The starting design was a nanobody set against a mostly helical patch of a bacterial 4-carboxymuconolactone decarboxylase. All structures here were computed, and every outcome is a prediction drawn from a modeled interface, never a measurement.

Target: MDKELWEKGLAKRKAVLGEEYVNKAMSSADDFNRPFQDMLNEYCWGTIWGDERIPPKVRSMINLGLIAGLNRMEEWELHLRGAIRNGVSREEIQSILHQIAVYAGMPAGVECFRIARRVFAELDGNA

Starting nanobody: QVQLQESGGGLVQAGGSLRLSCAASGNTFSKYSYGWYRQAPGKEREFVAAIYSRDYTDYADSVKGRFTISRDNAKNTVYLQMNSLKPEDTAVYYCASNILTYWGQGTQVTVSS

Predicted starting complex, target first:
């Protein structure tokens, strides 16, 4: 384990996904999944998100497409909230949703639209 | 349509305080989330703070405990109270609303050592 990379990755993970969510994930880890949590911090968050050649906003936009294509909708909602934090606007998200529907399939697009509409209503006060 | 106008920026010494204001014009002020973002020269714009429905708030780790976001629905205004300012806080501060649909023109904050 590269401790500097791990600490840098944890900070990036919190910046993108929010400290409360990340603290819960870290504190609930047991001996079985703790090494995997360490891999997430080092590789996903330290190496990839720490590579400044692509801004965090653009990485969030790429991940929304990738995760939708993998049909991982719980992770999709998590990354949607992170994308908004990283500066991806409502109009940009709409455009991404159209791309998901065309390239990953209309059912994926429908589900991602449902999630996005619910999150927007929650954040803007229609809940 | 929402128009946003920031004010309250300026020059302040390290350790000092400033309060930024974001005046919103439009029909649905209380229905929108609002956020503050900042951009230093040569850097990407970064998240500072957000206030959501029911006055739920979120902060970047770098400003937690020092900055407070609030709003006054009667005045259609969002505030960012910035305490214990550091030179690293020097940036243009932007107000945004409706999931980053509307942006203000920005206000400069300069923190001298």
């Amino acid at each position: 384990m590269d401790k500097e990379l791990w600490e840098k990755g944890l900070a990036k993970r919190k910046a993108v996904l929010g400290e409360e969510y990340v603290n819960k994930a870290m504190s609930s880890a047991d001996d079985f999944n703790r090494p995997f949590q360490d891999m997430l911090n080092e590789y996903c968050w330290g190496t990839i998100w720490g590579d400044e050649r692509i801004p965090p906003k653009v990485r969030s936009m790429i991940n929304l497409g990738l995760i939708a294509g993998l049909n991982r909708m719980e992770e999709w909602e998590l990354h949607l909230r992170g994308a908004i934090r990283n500066g991806v606007s409502r109009e940009e998200i709409q455009s991404i949703l159209h791309q998901i529907a065309v390239y990953a399939g209309m059912p994926a697009g429908v589900e991602c639209f449902r999630i996005a509409r619910r999150v927007f209503a929650e954040l803007d006060g229609n809940a | 349509q929402v128009q946003l106008q920031e004010s309250g920026g300026g020059l302040v010494q390290a350790g000092g305080s400033l309060r930024l204001s974001c005046a919103a014009s439009g029909n649905t002020f209380s229905k929108y989330s609002y956020g503050w973002y900042r951009q230093a020269p040569g850097k990407e714009r970064e998240f500072v703070a957000a206030i959501y429905s029911r006055d739920y708030t979120d902060y970047a780790d770098s400003v937690k405990g020092r900055f407070t976001i609030s709003r006054d629905n009667a005045k259609n205004t969002v505030y960012l109270q910035m305490n214990s300012l550091k030179p690293e806080d020097t940036a243009v501060y932007y107000c945004a609303s409706n999931i980053l649909t509307y942006w203000g023109q920005g206000t400069q904050v300069t923190v001298s050592s």

Numbering runs sequentially along each chain. In CDR3, Ile99 nestled among the target's Ile84, Arg90, Phe120, Leu123 and Asp124, while CDR1 and CDR2 met the target's Glu122 to Asp124. The binder's Tyr37, Phe47 and Asp58 gathered around target Arg85. Each candidate was compared with the baseline, the best design up to that point.

The S33A substitution was predicted to compromise affinity severely. Ser33 in CDR1 had hydrogen-bonded to target Asp124 through both backbone and side chain. Alanine lacks the hydroxyl, which may have mattered in these surroundings, but the candidate could not be placed reliably.

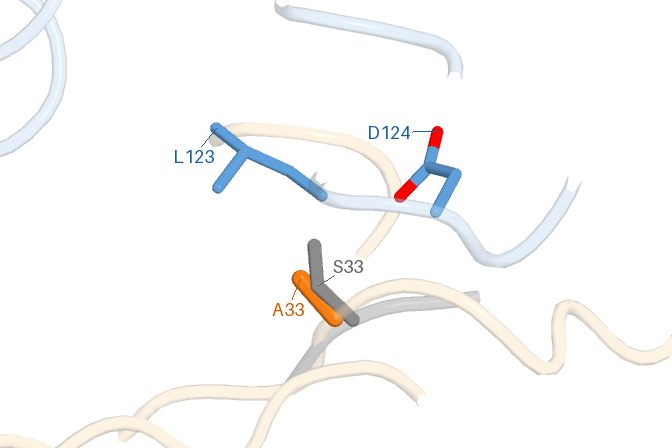
S33A overlaid on the baseline pose near target Leu123 and Asp124, with the old side chain gray, the new one orange and target residues blue. In every panel, a dashed line is a polar contact in that particular model; the text goes by what most predictions agree on, which may be fewer bonds.

With N98H/L100E/T101Y in place, the binder appeared in the model to underperform the baseline badly. In CDR3, Leu100 had rested against target Gly87 and Ser89, while Asn98 and Thr101 only grazed the target. No dependable pose emerged, and no single substitution could be blamed.

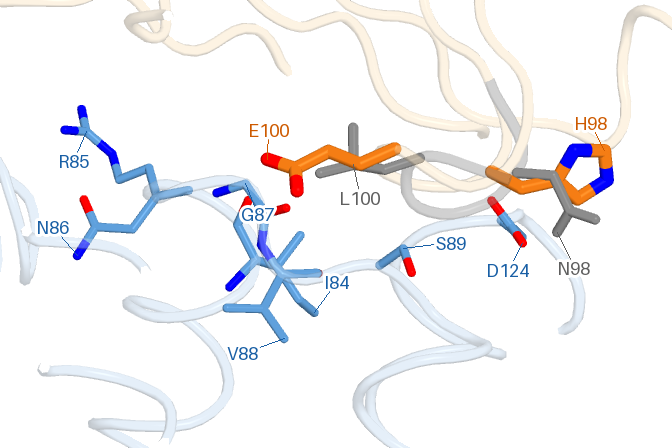
N98H and L100E overlaid on the baseline pose, with target Ile84 to Ser89 and Asp124.

The S53R candidate was computed to be a much weaker binder. Ser53 in CDR2 had hydrogen-bonded to the target backbone at Glu122 and Leu123. Arginine may have been too long for such close quarters, though its placement remained uncertain.

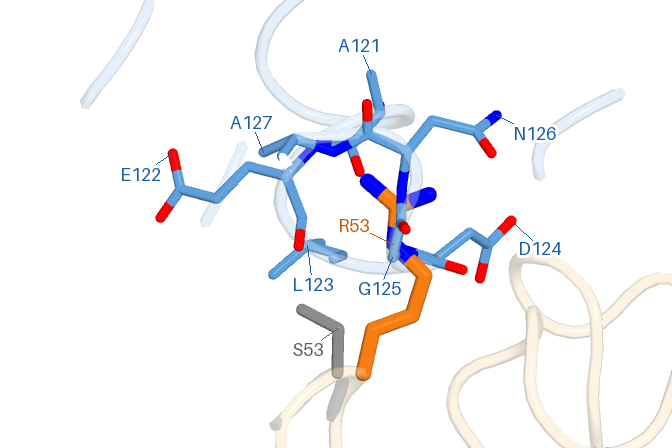
S53R overlaid on the baseline pose beside target Ala121 to Ala127.

Should the binder carry T101R, the model indicated, its affinity would rise. Thr101 had only brushed target Arg90 and Glu91, whereas arginine lay against Arg90. The added contact may have outweighed the repulsion between like charges. This became the baseline, in which Asn98 also hydrogen-bonded to target Asp124.

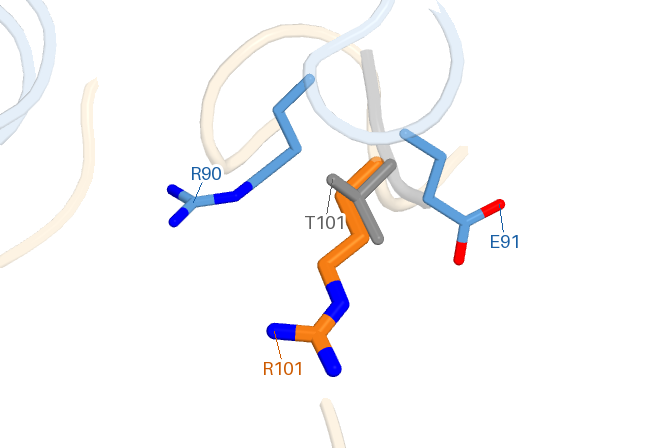
T101R with target Arg90 and Glu91.

After S53N/N98D, predicted affinity was far lower. Ser53 had by now been touching target Asp124 and hydrogen-bonding to the Gly125 backbone. Aspartate at 98 would put a negative charge beside Asp124, a plausible cost, but the pose was unresolved and the two effects were inseparable here.

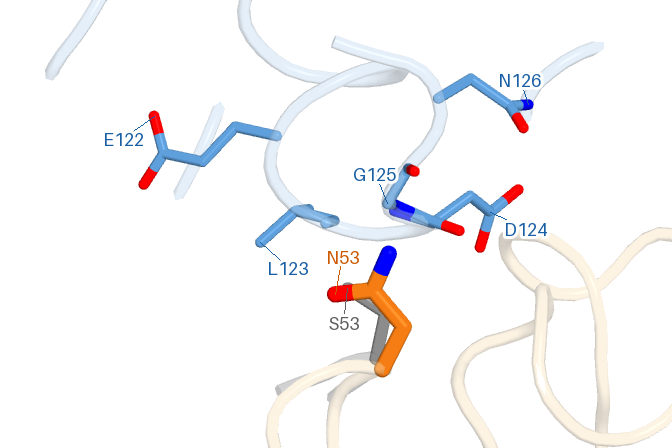
S53N overlaid on the baseline pose beside target Glu122 to Asn126.

Grafting S53N/Y56K onto the baseline improved its predicted grip. Asn53 made a backbone-to-backbone hydrogen bond with target Leu123 and leaned on Gly125. Neither tyrosine nor lysine at 56 kept steady contact with the target. The visible change was therefore at 53, although neither substitution was tried alone. Both were carried forward.

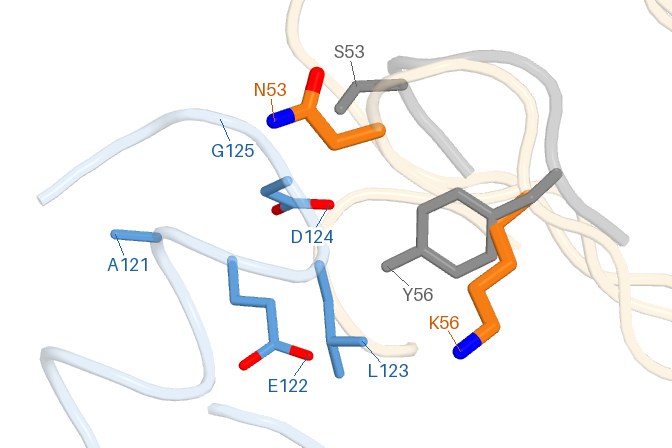
S53N/Y56K with target Ala121 to Gly125.

The S33A/N98D pair sharply reduced computed affinity. Both original side chains had hydrogen-bonded to target Asp124, and neither replacement could donate such a bond. That suggested a cause, though there was no trustworthy pose to confirm it.

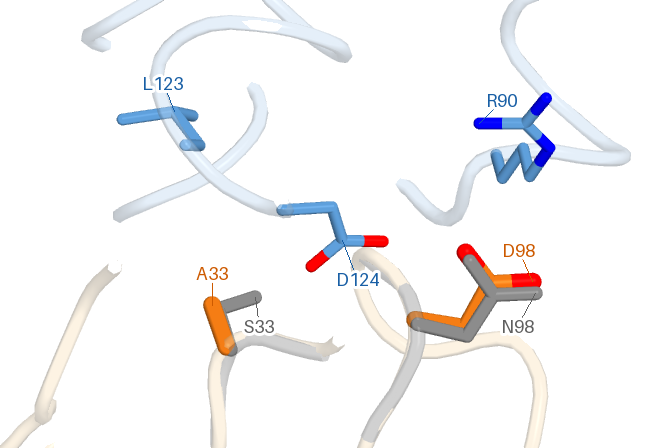
S33A/N98D overlaid on the baseline pose near target Arg90, Leu123 and Asp124.

With N98D alone, the binder was predicted to fall far short of the baseline. Asparagine and aspartate are nearly the same shape, so the likely cause was trading a hydrogen-bond donor for a charge that repels target Asp124. The pose was again uncertain, but this substitution could by itself account for the losses in the earlier pairs containing it.

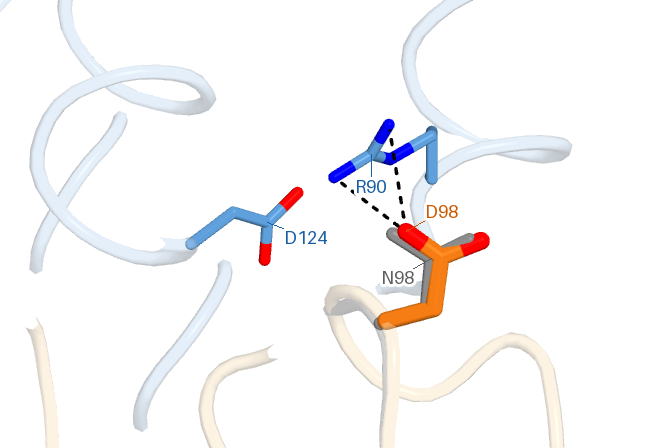
N98D with target Arg90 and Asp124.

The N98D/L100W candidate was modeled as much the weaker binder. Asp98 formed a salt bridge with target Arg90, and Trp100 lay against Ile84 and Gly87, hydrogen-bonding to the Ile84 backbone. However, the binder shifted, losing Ser33's bonds to target Asp124 and Lys31's contact with Asn126. The new contacts apparently did not repay that loss.

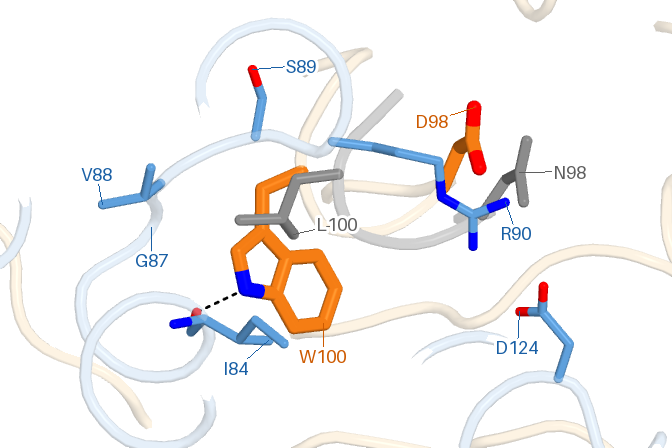
N98D/L100W with target Ile84, Gly87 to Arg90 and Asp124.

Were the binder to carry L100Y, its affinity was expected to fall steeply. Tyrosine reached beyond leucine's contacts to target Ile84 and Val88 and hydrogen-bonded to the Ile84 backbone. Meanwhile, the binder's Tyr37 lost its bond to the Arg85 backbone, and Ile99 lost touch with Asp124. The local gain seemed to come at its neighbors' expense.

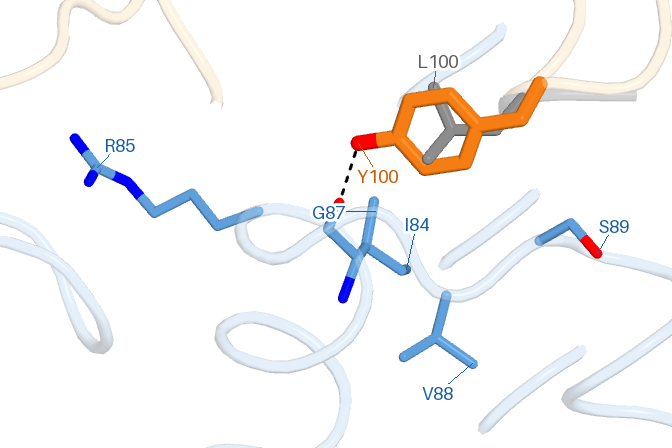
L100Y with target Ile84, Arg85 and Gly87 to Ser89.

After K31E, computed affinity was much lower. Lys31 in CDR1 had rested against target Asn126. Glutamate may have been unwelcome so near the acidic Asp124, but the model gave no firm placement to check this against.

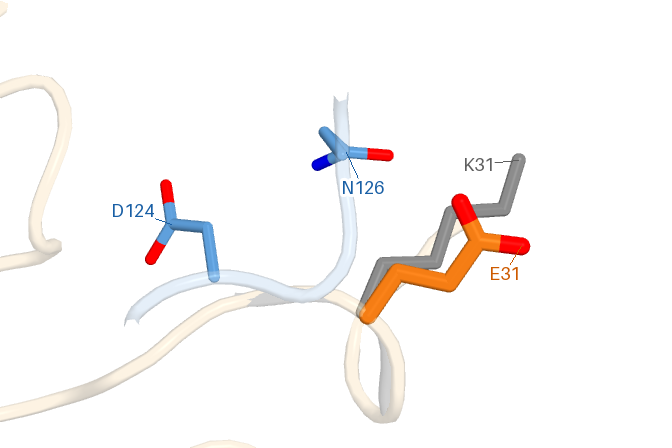
K31E overlaid on the baseline pose near target Asp124 and Asn126.

Introducing L100M loosened the baseline's predicted grip. Methionine kept leucine's contacts with target Gly87 and Ser89 and added Ile84. As with tyrosine, though, the binder's Tyr37 lost its hydrogen bond to the Arg85 backbone, a possible shared cause.

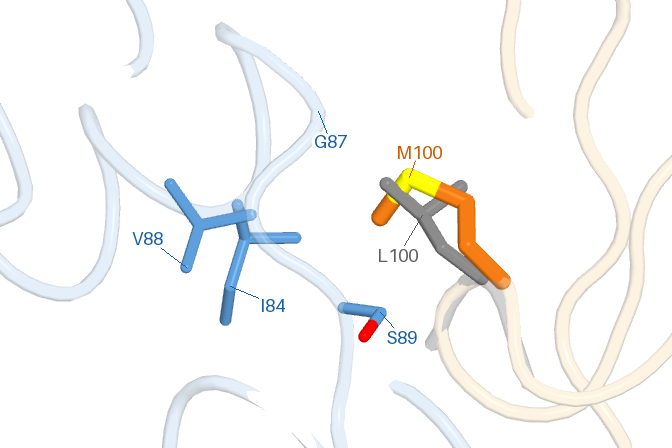
L100M with target Ile84 and Gly87 to Ser89.

The S33A/N98D/L100W combination was predicted to compromise affinity heavily. It removed the side-chain hydrogen bonds from Ser33 and Asn98 to target Asp124 and yielded no reliable pose. Because N98D was so costly alone, this said little about its companions.

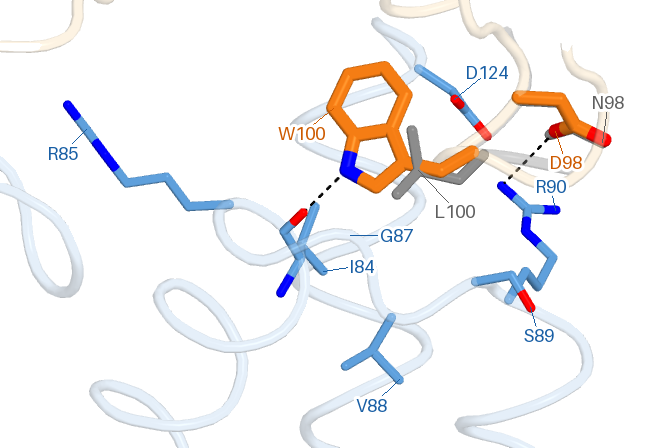
N98D and L100W with target Ile84, Arg85, Gly87 to Arg90 and Asp124.

With Y59H in place, the binder appeared to match the baseline in predicted affinity. Tyr59 in CDR2 had hydrogen-bonded to target Arg85 through its own backbone, while histidine made only glancing contact. That bond seemed to contribute little, and the baseline was kept.

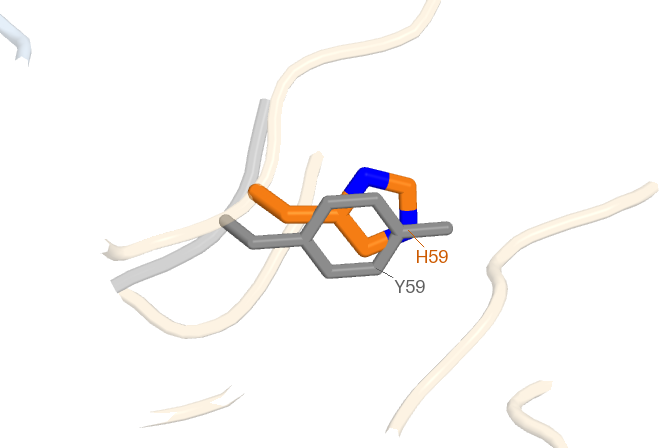
Y59H, with no target residue close enough to be drawn.

The Y59D candidate was computed to be neither stronger nor weaker. Aspartate preserved the backbone bond to target Arg85. Elsewhere, Lys64 settled against target Glu19 and Lys31 left Asn126. The side chain at 59 seemed to matter little, and Tyr59 stayed.

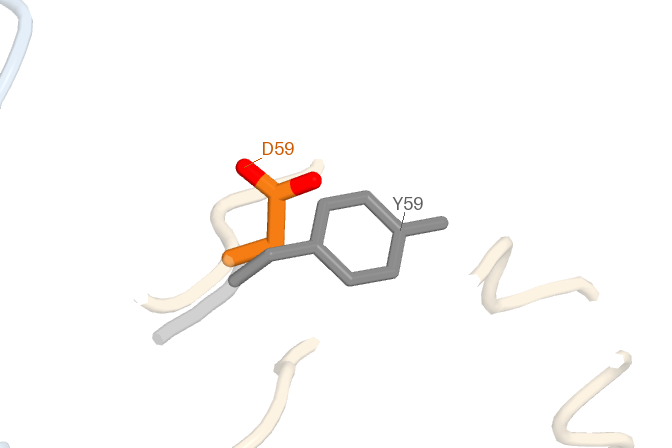
Y59D, with no target residue near enough to be shown.

Should the binder carry Y32K/S33A/L100W, the model indicated, its affinity would rise greatly. In CDR1, Tyr32 had merely rested against target Asp124, whereas Lys32 added a salt bridge and a hydrogen bond to its backbone. Ala33 kept its own backbone bond to Asp124. Trp100 hydrogen-bonded to the target's Ile84 backbone and covered Ile84, Gly87 and Ser89, while Tyr37 kept its bond to Arg85. Asn98's bond to Asp124 and Lys31's contact with Asn126 were lost. Lysine may have made up for the missing serine hydroxyl, but no substitution could be credited alone. All three were kept.

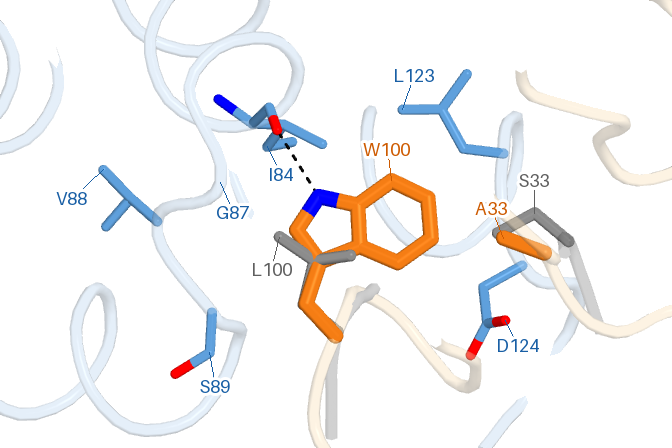
S33A and L100W with target Ile84, Gly87 to Ser89, Leu123 and Asp124.

That candidate was the best overall, with a confidently modeled interface and far stronger predicted binding than the start. It carried Y32K/S33A/S53N/Y56K/L100W/T101R, and its Arg101 now formed a salt bridge with target Glu91.

Final nanobody: QVQLQESGGGLVQAGGSLRLSCAASGNTFSKKAYGWYRQAPGKEREFVAAIYNRDKTDYADSVKGRFTISRDNAKNTVYLQMNSLKPEDTAVYYCASNIWRYWGQGTQVTVSS

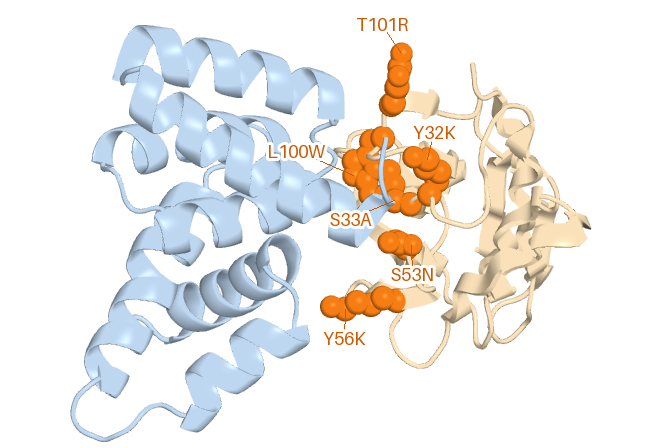
The final complex, with the target pale blue, the binder pale orange and side chains that differ from the start as orange spheres.

The predictions favored surrounding target Asp124 with hydrogen-bond donors or positive charge: serine at binder position 33 with Asn98, or, better, lysine at 32 in the design with Ala33 and Trp100. They favored arginine at 101, by target Arg90 and Glu91, and a compact polar residue at 53, against the backbone around Leu123. Hydrophobic Ile99 and the Tyr37, Phe47 and Asp58 group around target Arg85 persisted in the final interface, though none was varied.

The predictions disfavored acidic residues at 31 and 98, arginine at 53, and changes at 100 that cost Tyr37 its bond to Arg85, while position 59 was tolerant. Alanine at 33 and tryptophan at 100 were favored only in the candidate that also carried Lys32, so the three are best taken as a set.